# Designing a minibinder against a DUF306 domain

A strand at the edge of a protein sheet poses a double chemical problem. Its exposed backbone groups need hydrogen-bond partners to replace water, while the side chains around it need a surface that matches their shape and polarity. Here a 64-residue minibinder faces a site of strands and loops on a DUF306 domain-containing protein from Betaproteobacteria.

Target sequence, possibly one domain of the protein: MNMPSLRTRGFLHPLIWLLPAVLSMLTACAGATSAPGGAVALVGTEWQLQSINGQPVMDRSRASLQFPESGRVAGNGSCNTFVGAVAIDNESIIFRQMASTKMACMGGASEQESRYMEALRQAQRYQVIDGQLLIHVQGMEQPLRFKKK

Starting binder: QNFKKFFKFFFELFLYYIKKKKLKGLSEEELEELFEEVAENMEFEDDEAYDFMKEQFIDFIKNQ

In silico complex, binder last:
Amino acid sequence: MNMPSLRTRGFLHPLIWLLPAVLSMLTACAGATSAPGGAVALVGTEWQLQSINGQPVMDRSRASLQFPESGRVAGNGSCNTFVGAVAIDNESIIFRQMASTKMACMGGASEQESRYMEALRQAQRYQVIDGQLLIHVQGMEQPLRFKKK
Amino acid sequence: QNFKKFFKFFFELFLYYIKKKKLKGLSEEELEELFEEVAENMEFEDDEAYDFMKEQFIDFIKNQ
């Protein structure tokens, strides 16, 4: 009973439908290759800080970031050790519940540590490109930049 | 790096520094007072950071 409508309407839609399908195919190829499952897996990785807002770290800097297990972060601020919580959702990265030692740092390490730790408290998003971790920080024009250890 | 091993080294250094030798048989109040001494050399972003570190410290002591 409901089969008579099958063929006359399809004639006008095929040409229009083909154009969107071609564009979708190109988009699908690009999207399919770029996203490993969920956020890039940071758990188990260790990173050496290279620069803060485009300013290179001091020579022999110990500043680092580690993701030893899900929801946790640890590292060196430049001389003091820190630990905390981290929440990662897609491209979002938020550091919370930070605790650190408070030793007096030698040379300019105290100022670098202060800039680094403050930047972590204001972190918003991250990305991993060519073995580098970039953490984008509220109010900074350039990210925290890390090299994989 | 084992996250528990980080706390082990961290707490052992401070306990050695304050010369605390007796770790067994401490009451909950004594454990909290001991952590307050350790925490004098730490900085905490908020109360949740403090409570987390206290919990890790108490767990460390109980597993000595």
């Amino acid at each position: 009973m409901n089969m008579p409508s099958l063929r006359t309407r399809g004639f006008l839609h095929p040409l229009i439908w083909l154009l969107p399908a071609v564009l979708s195919m190109l988009t699908a190829c690009a999207g399919a290759t770029s996203a490993p499952g969920g956020a890039v897996a940071l758990v188990g990785t260790e990173w050496q800080l290279q620069s803060i807002n485009g300013q290179p770290v001091m020579d022999r800097s110990r500043a680092s970031l580690q993701f030893p297990e899900s929801g946790r972060v640890a590292g060196n601020g430049s001389c003091n050790t820190f630990v905390g919580a981290v929440a990662i959702d897609n491209e979002s990265i938020i550091f919370r519940q930070m605790a650190s030692t408070k030793m007096a740092c030698m040379g300019g390490a105290s100022e670098q540590e202060s800039r680094y730790m403050e930047a972590l408290r204001q972190a918003q998003r991250y990305q991993v490109i060519d073995g580098q971790l970039l953490i984008h920080v509220q109010g900074m024009e350039q990210p925290l930049r890390f090299k994989k250890k | 790096q084992n996250f528990k091993k980080f706390f082990k080294f961290f707490f052992e250094l401070f306990l050695y520094y304050i010369k605390k030798k007796k770790l067994k048989g401490l009451s909950e109040e004594e454990l909290e007072e001991l952590f307050e001494e350790v925490a004098e050399n730490m900085e905490f972003e908020d109360d949740e950071a403090y409570d987390f570190m206290k919990e890790q410290f108490i767990d460390f002591i109980k597993n000595q």

At the start, the binder's short strand and adjoining residues hydrogen-bond to the target's backbone at Q97, M98, S100 and K102. Phenylalanines on the binder's first helix cover target residues from P68 to T101, and its third helix meets the target's R72, V83, Q97 and A99.

All structures here are computed, and every gain, loss or tie is likewise an estimate rather than a measurement. Each round edits the binder and compares the result with the baseline, the best design so far.

## Round 1: F44L/A49F

The binder's strand residue F44 rests on the target's A99, and A49, in the third helix, lies against the target's Q97. F44L/A49F is predicted to impair binding severely. No reliable pose emerges. Removing a ring at one position and adding one at the other may spoil the fit, but the two effects cannot be separated.

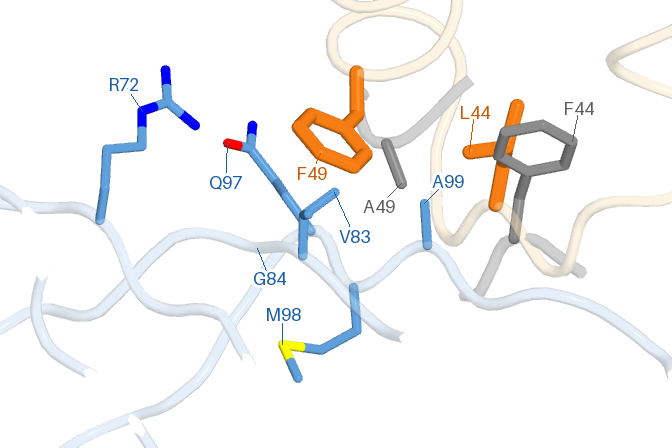
F44L and A49F near the target's V83, Q97, M98 and A99, with old side chains gray, new ones orange and target residues blue. Throughout, dashed lines are the polar contacts of just the one model drawn; the discussion ignores those that don't recur across predictions.

## Round 2: F3K

Early in the first helix, the binder's F3 packs against the target's P68, E69 and R72. F3K gives a predicted loss. Lysine keeps only the E69 contact, and the binder's F6 loses the target's T81. This patch probably rewards nonpolar coverage more than a positive charge beside its glutamate.

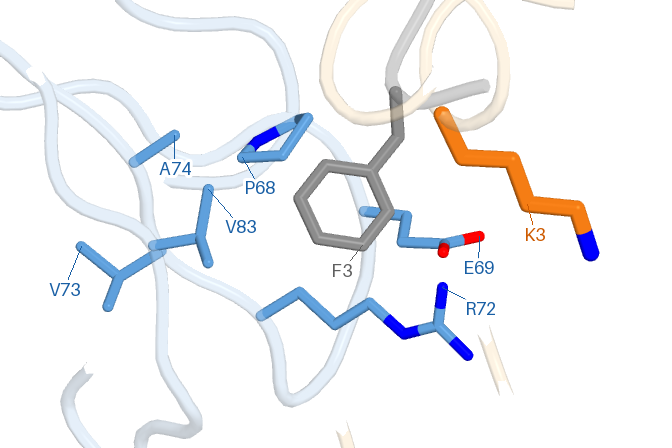
F3K beside the target's P68, E69, R72 and V83.

## Round 3: F3S/K21Y/L26D/M42F

F3S replaces the same ring. K21Y and L26D alter loop residues with no lasting target contact, while M42F changes a strand residue that grazes the target's A99 through K102. The variant is far inferior by the score.

The pose shifts. Binder S3 hardly reaches the target's E69, binder F42 meets the target's T101, and binder E48 loses its hydrogen bond to the target's Q97. Uncovering the patch under position 3 plausibly contributes.

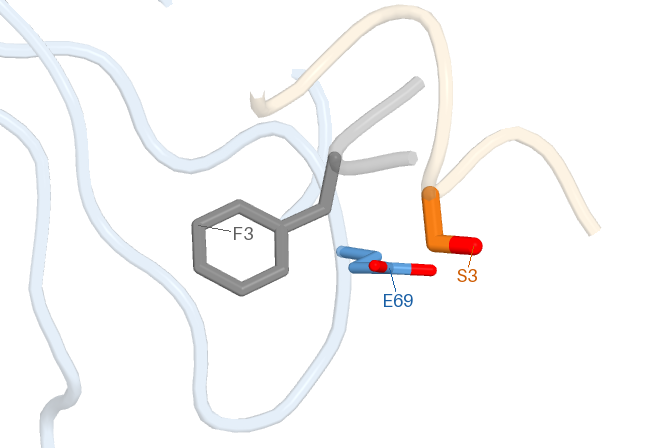
F3S near the target's E69, with the old binder laid onto the new pose.

## Round 4: F3R/F7L/E40L/E48D

Alongside F3R, these edits replace F7, which covers the target's V83; E40, whose backbone bonds to the target's K102; and E48, which hydrogen-bonds to the target's Q97. A large predicted loss follows.

In a shifted pose, binder R3 forms a salt bridge with the target's E69 but leaves P68 and R72. The binder's L40 keeps the backbone bond, L7 has no stable contact, and the shorter D48 only brushes the target's Q97. The new ion pair apparently cannot repay what is lost.

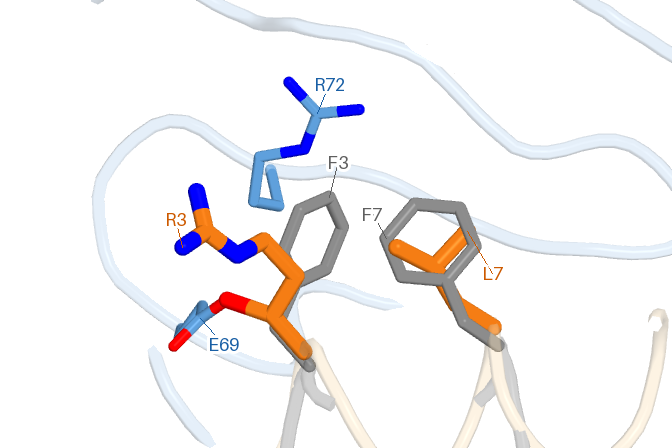
F3R and F7L with the target's E69 and R72, the old binder superposed on the new pose.

## Round 5: F10I/M42H

The binder's F10 packs on the target's T101 from the first helix, while M42 lightly touches the same stretch. F10I/M42H is predicted to impair binding greatly, and the complex has no dependable pose. Isoleucine may lack the ring's reach, or histidine may fit poorly beside the paired strands.

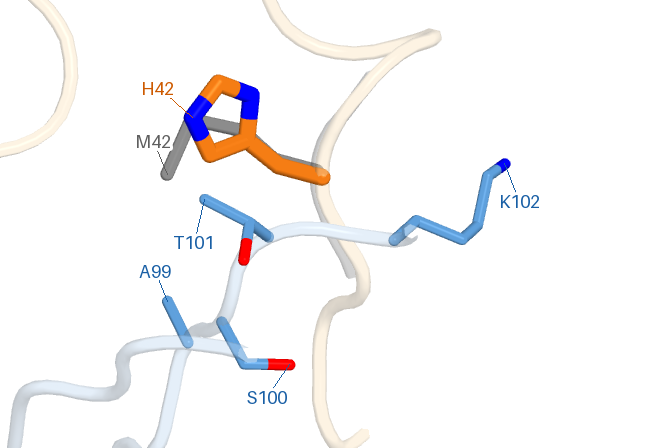
M42H beside the target's A99, S100, T101 and K102.

## Round 6: M42Y/E43R/F44Y/A49V

Three edits rewrite the binder's strand: M42, E43, which pairs backbone to backbone with the target's S100, and F44, over the target's A99. A49V adds bulk against the target's Q97. The result is a large predicted loss, with no trustworthy pose. Crowding is possible, as is repulsion between binder R43 and the target's K102, but neither is isolated.

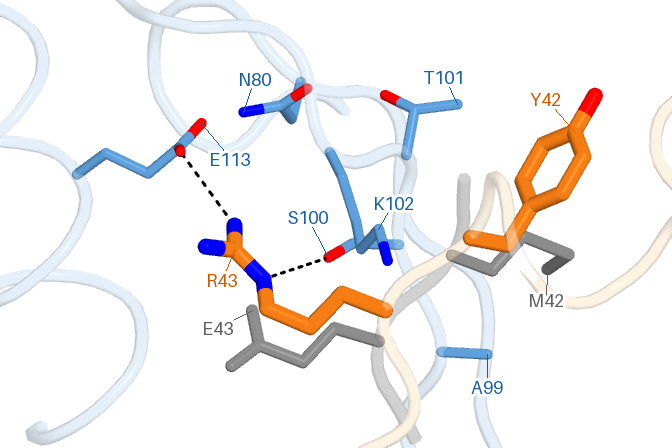
E43R and M42Y near the target's A99, S100, T101 and K102.

## Round 7: F7L/L13Y

Both edits lie in the first helix, where F7 covers the target's V83 and L13 makes no regular target contact. The pair is predicted to improve binding and becomes the baseline.

Binder L7 only grazes the target's V83, which binder F3 now packs against, and Y13 just reaches the target's M103. Repacking or the tyrosine's longer reach could explain the gain. F7L also appeared in round 4, a reminder that a group's result need not describe each member.

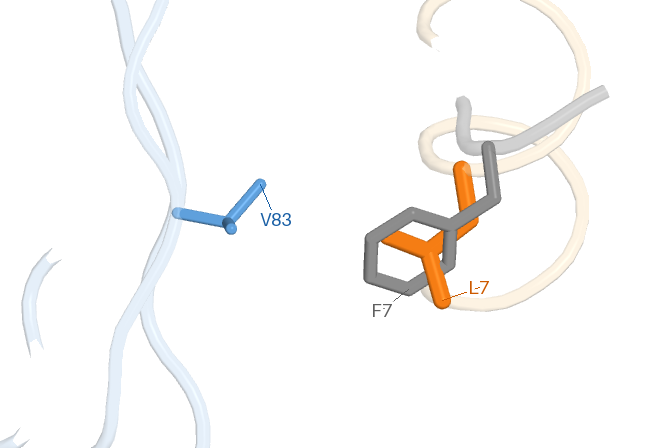
F7L beside the target's V83.

## Round 8: F10L/M42L/E43V/A49Q

The binder's F10 now spans the target's T81, S100 and T101. It is edited together with the lightly engaged M42, the backbone-paired E43, and A49 against the target's Q97. By the score, this variant is much inferior, and its placement is uncertain. Leucine may not replace the broad face of F10, although the other edits could equally be responsible.

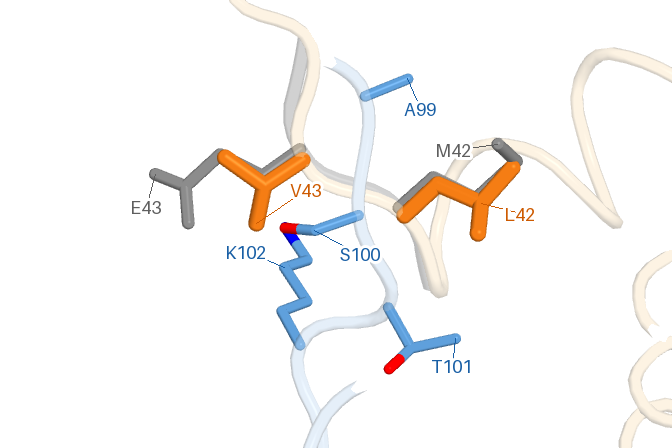
E43V and M42L by the target's A99 through K102, with the variant laid onto the earlier pose.

## Round 9: Q1S/N2A/F6Y/M42A

At the binder's N-terminus, Q1 brushes the target's E69, N2 lies on its P68, and F6 on its A74. In the strand, M42 skims the target's A99, S100 and K102. The four edits bring a predicted gain and are carried forward.

Binder S1 hydrogen-bonds to the target's E69, A2 retains P68, and Y6 spreads across Q66, P68 and A74. The binder's F10 gains the target's A99, perhaps using room freed by M42A. The credit belongs to the group.

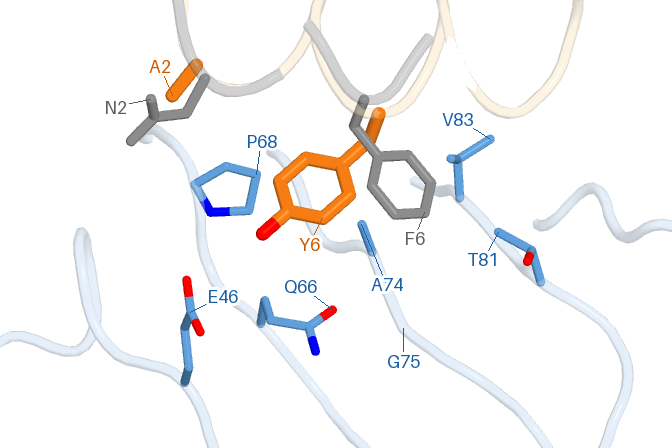
F6Y and N2A near the target's Q66, P68 and A74.

## Round 10: A42L/D46F

The binder's A42 lightly touches the target's S100 and K102, and its loop residue D46 grazes the target's Q97. A42L/D46F is predicted to impair binding sharply.

Binder L42 finds no lasting contact, and F46 only skims the target's Q97 and M98. Neighboring binder E45 loses hydrogen bonds to the backbone of both residues. The added bulk seems to disturb polar contacts while burying little in return.

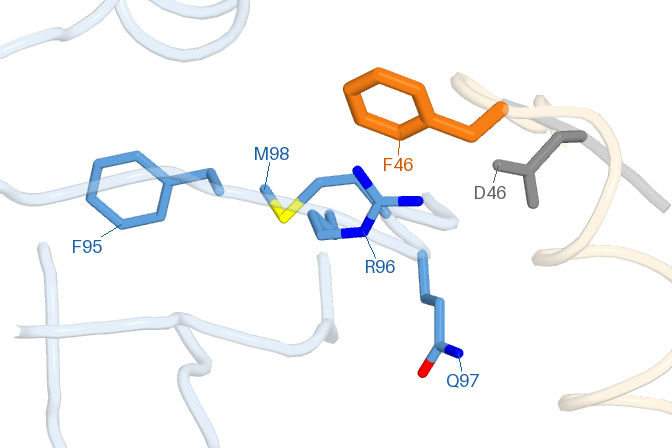
D46F near the target's R96, Q97 and M98.

## Round 11: S1K/N41Q/A42E/F44V

Binder S1 bonds to the target's E69, and N41, in the second helix, pairs with the backbone of the target's K102. They change along with the small A42 and with F44, which covers the target's A99. The predicted loss is large, and no convincing pose remains. Valine may leave a cavity, or glutamate may be hard to accommodate at position 42.

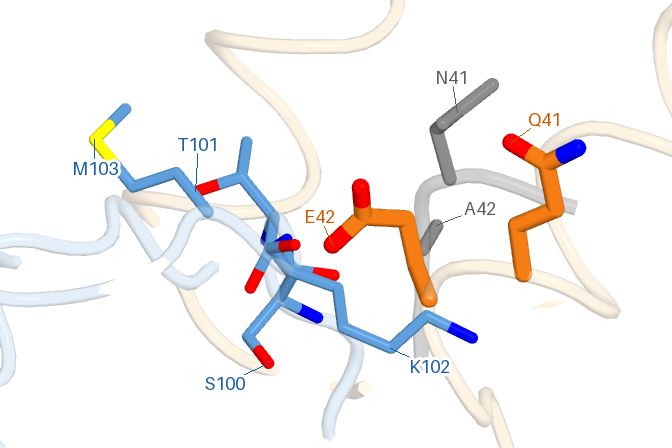
N41Q and A42E by the target's S100 through M103, with the variant placed on the earlier pose.

## Round 12: E37K/N41F/E43D/D46N

Binder E37 has no persistent target contact, and D46 barely meets the target's Q97. N41 and E43 pair with the target's backbone at K102 and S100, with E43 also lying against K102. Predicted binding is essentially unchanged, so the baseline stays.

The contacts at all four positions persist. Because the pairing uses main-chain atoms, it can plausibly tolerate different side chains.

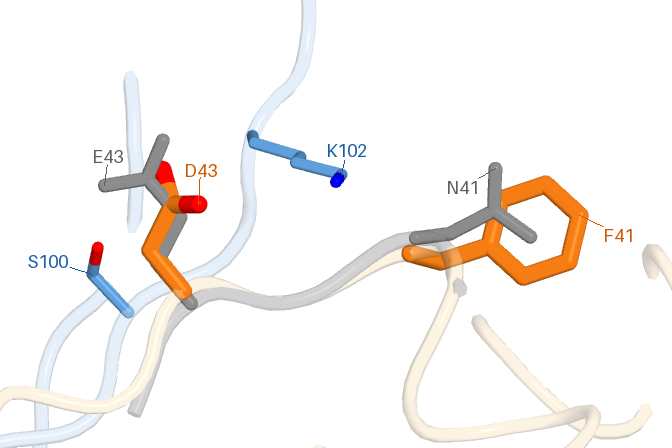
E43D and N41F beside the target's S100 and K102.

## Round 13: F14L

The binder's F14, in the first helix, packs against the target's T101. F14L is far superior by the score and becomes the baseline.

Leucine scarcely touches that threonine, while binder M53 gains packing on the target's A99. These modest changes do not fully explain so large a gain. The smaller side chain may relieve crowding and let the binder settle.

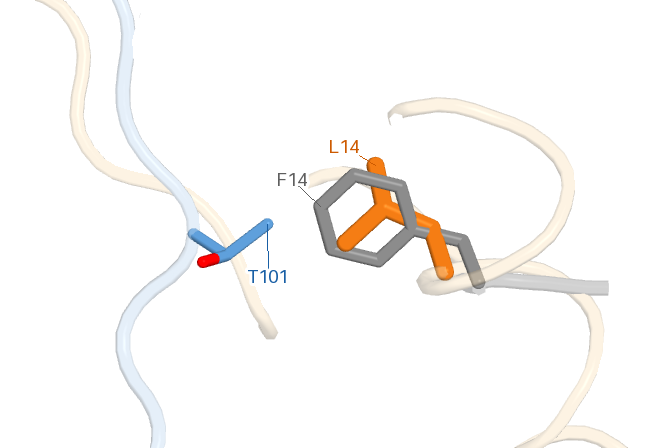
F14L next to the target's T101.

## Round 14: A42F

The binder's A42 makes only glancing contact with the target's S100, T101 and K102. A42F produces a large predicted loss.

The new ring packs on the target's T101, and binder L7 gains the target's V83. However, binder F9 loses the target's T81, and F10 loses its V83 and A99. This single edit suggests that bulk at position 42 displaces more useful packing by the first helix.

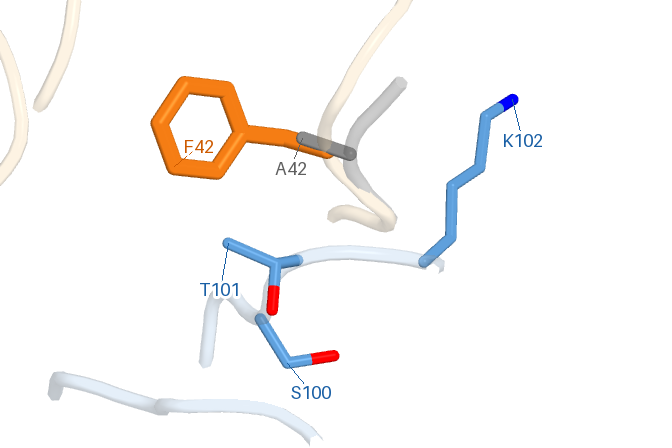
A42F against the target's S100, T101 and K102.

## Round 15: F3M

The binder's F3 now covers the target's P68, E69, R72 and V83, with a backbone hydrogen bond to E69. F3M is about level by the score and is not kept.

Methionine preserves all these contacts. Hydrogen bonds also appear from binder A2's backbone to the target's E69 and from binder Y6 to the target's E46, without clear benefit. Position 3 seems to need nonpolar bulk, though not necessarily a ring.

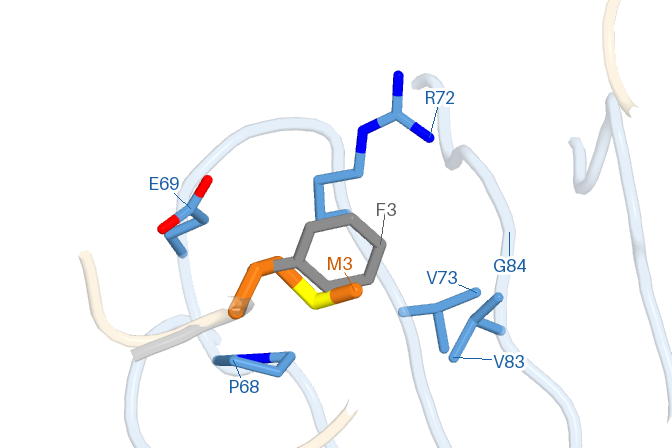
F3M among the target's P68, E69, R72 and V83.

## Round 16: Y6E/F44Q/E48D/A49K

Binder Y6 covers the target's Q66, P68 and A74, F44 covers its A99, and E48 and A49 meet its Q97. Together the edits are predicted to impair binding heavily, leaving no credible pose. Polar or charged groups replace several packing surfaces at once, which probably makes burial costly.

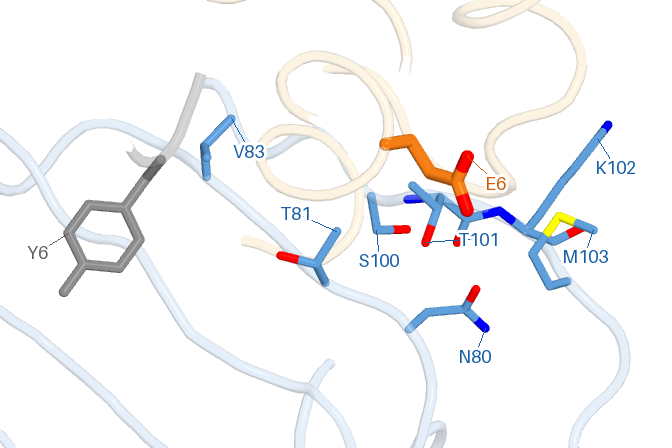
Y6E in the variant laid onto the earlier pose, with the target's T81, V83 and S100 through M103.

## What the predictions favor

The best design comes from round 13 and carries Q1S/N2A/F6Y/F7L/L13Y/F14L/M42A. It is far superior to the start by the score, with a confidently predicted interface.

Final binder: SAFKKYLKFFFEYLLYYIKKKKLKGLSEEELEELFEEVAENAEFEDDEAYDFMKEQFIDFIKNQ

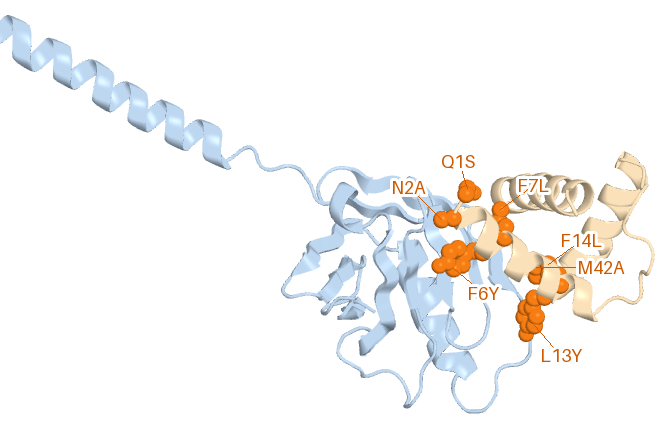
The final complex, with the target pale blue, the binder pale orange and side chains that differ from the start as orange spheres.

The predictions favor a backbone-paired strand flanked by nonpolar packing. Binder positions 41, 43 and 45 pair with the target's K102, S100 and M98, and the first two tolerate some side-chain change. Binder E48 supplies the reach to hydrogen-bond with the target's Q97.

On the first helix, position 3 suits phenylalanine or methionine over the target's P68, E69, R72 and V83. Binder Y6 covers the target's Q66, P68 and A74, F10 spans its T81, V83 and A99 through T101, and Y13 reaches T101 and M103. From the third helix, F52 and M53 cover the target's R72, V83 and A99. The binder's F10, F44 and A49 are prudent to keep, since every variant replacing them loses a reliable pose, though none changes them alone.

Near the target's T101, the predictions favor restraint, with leucine at binder position 14 and alanine at 42. Avoid large side chains at 42, lysine or other polar replacements at 3, and added bulk that costs the hydrogen bonds of binder E45.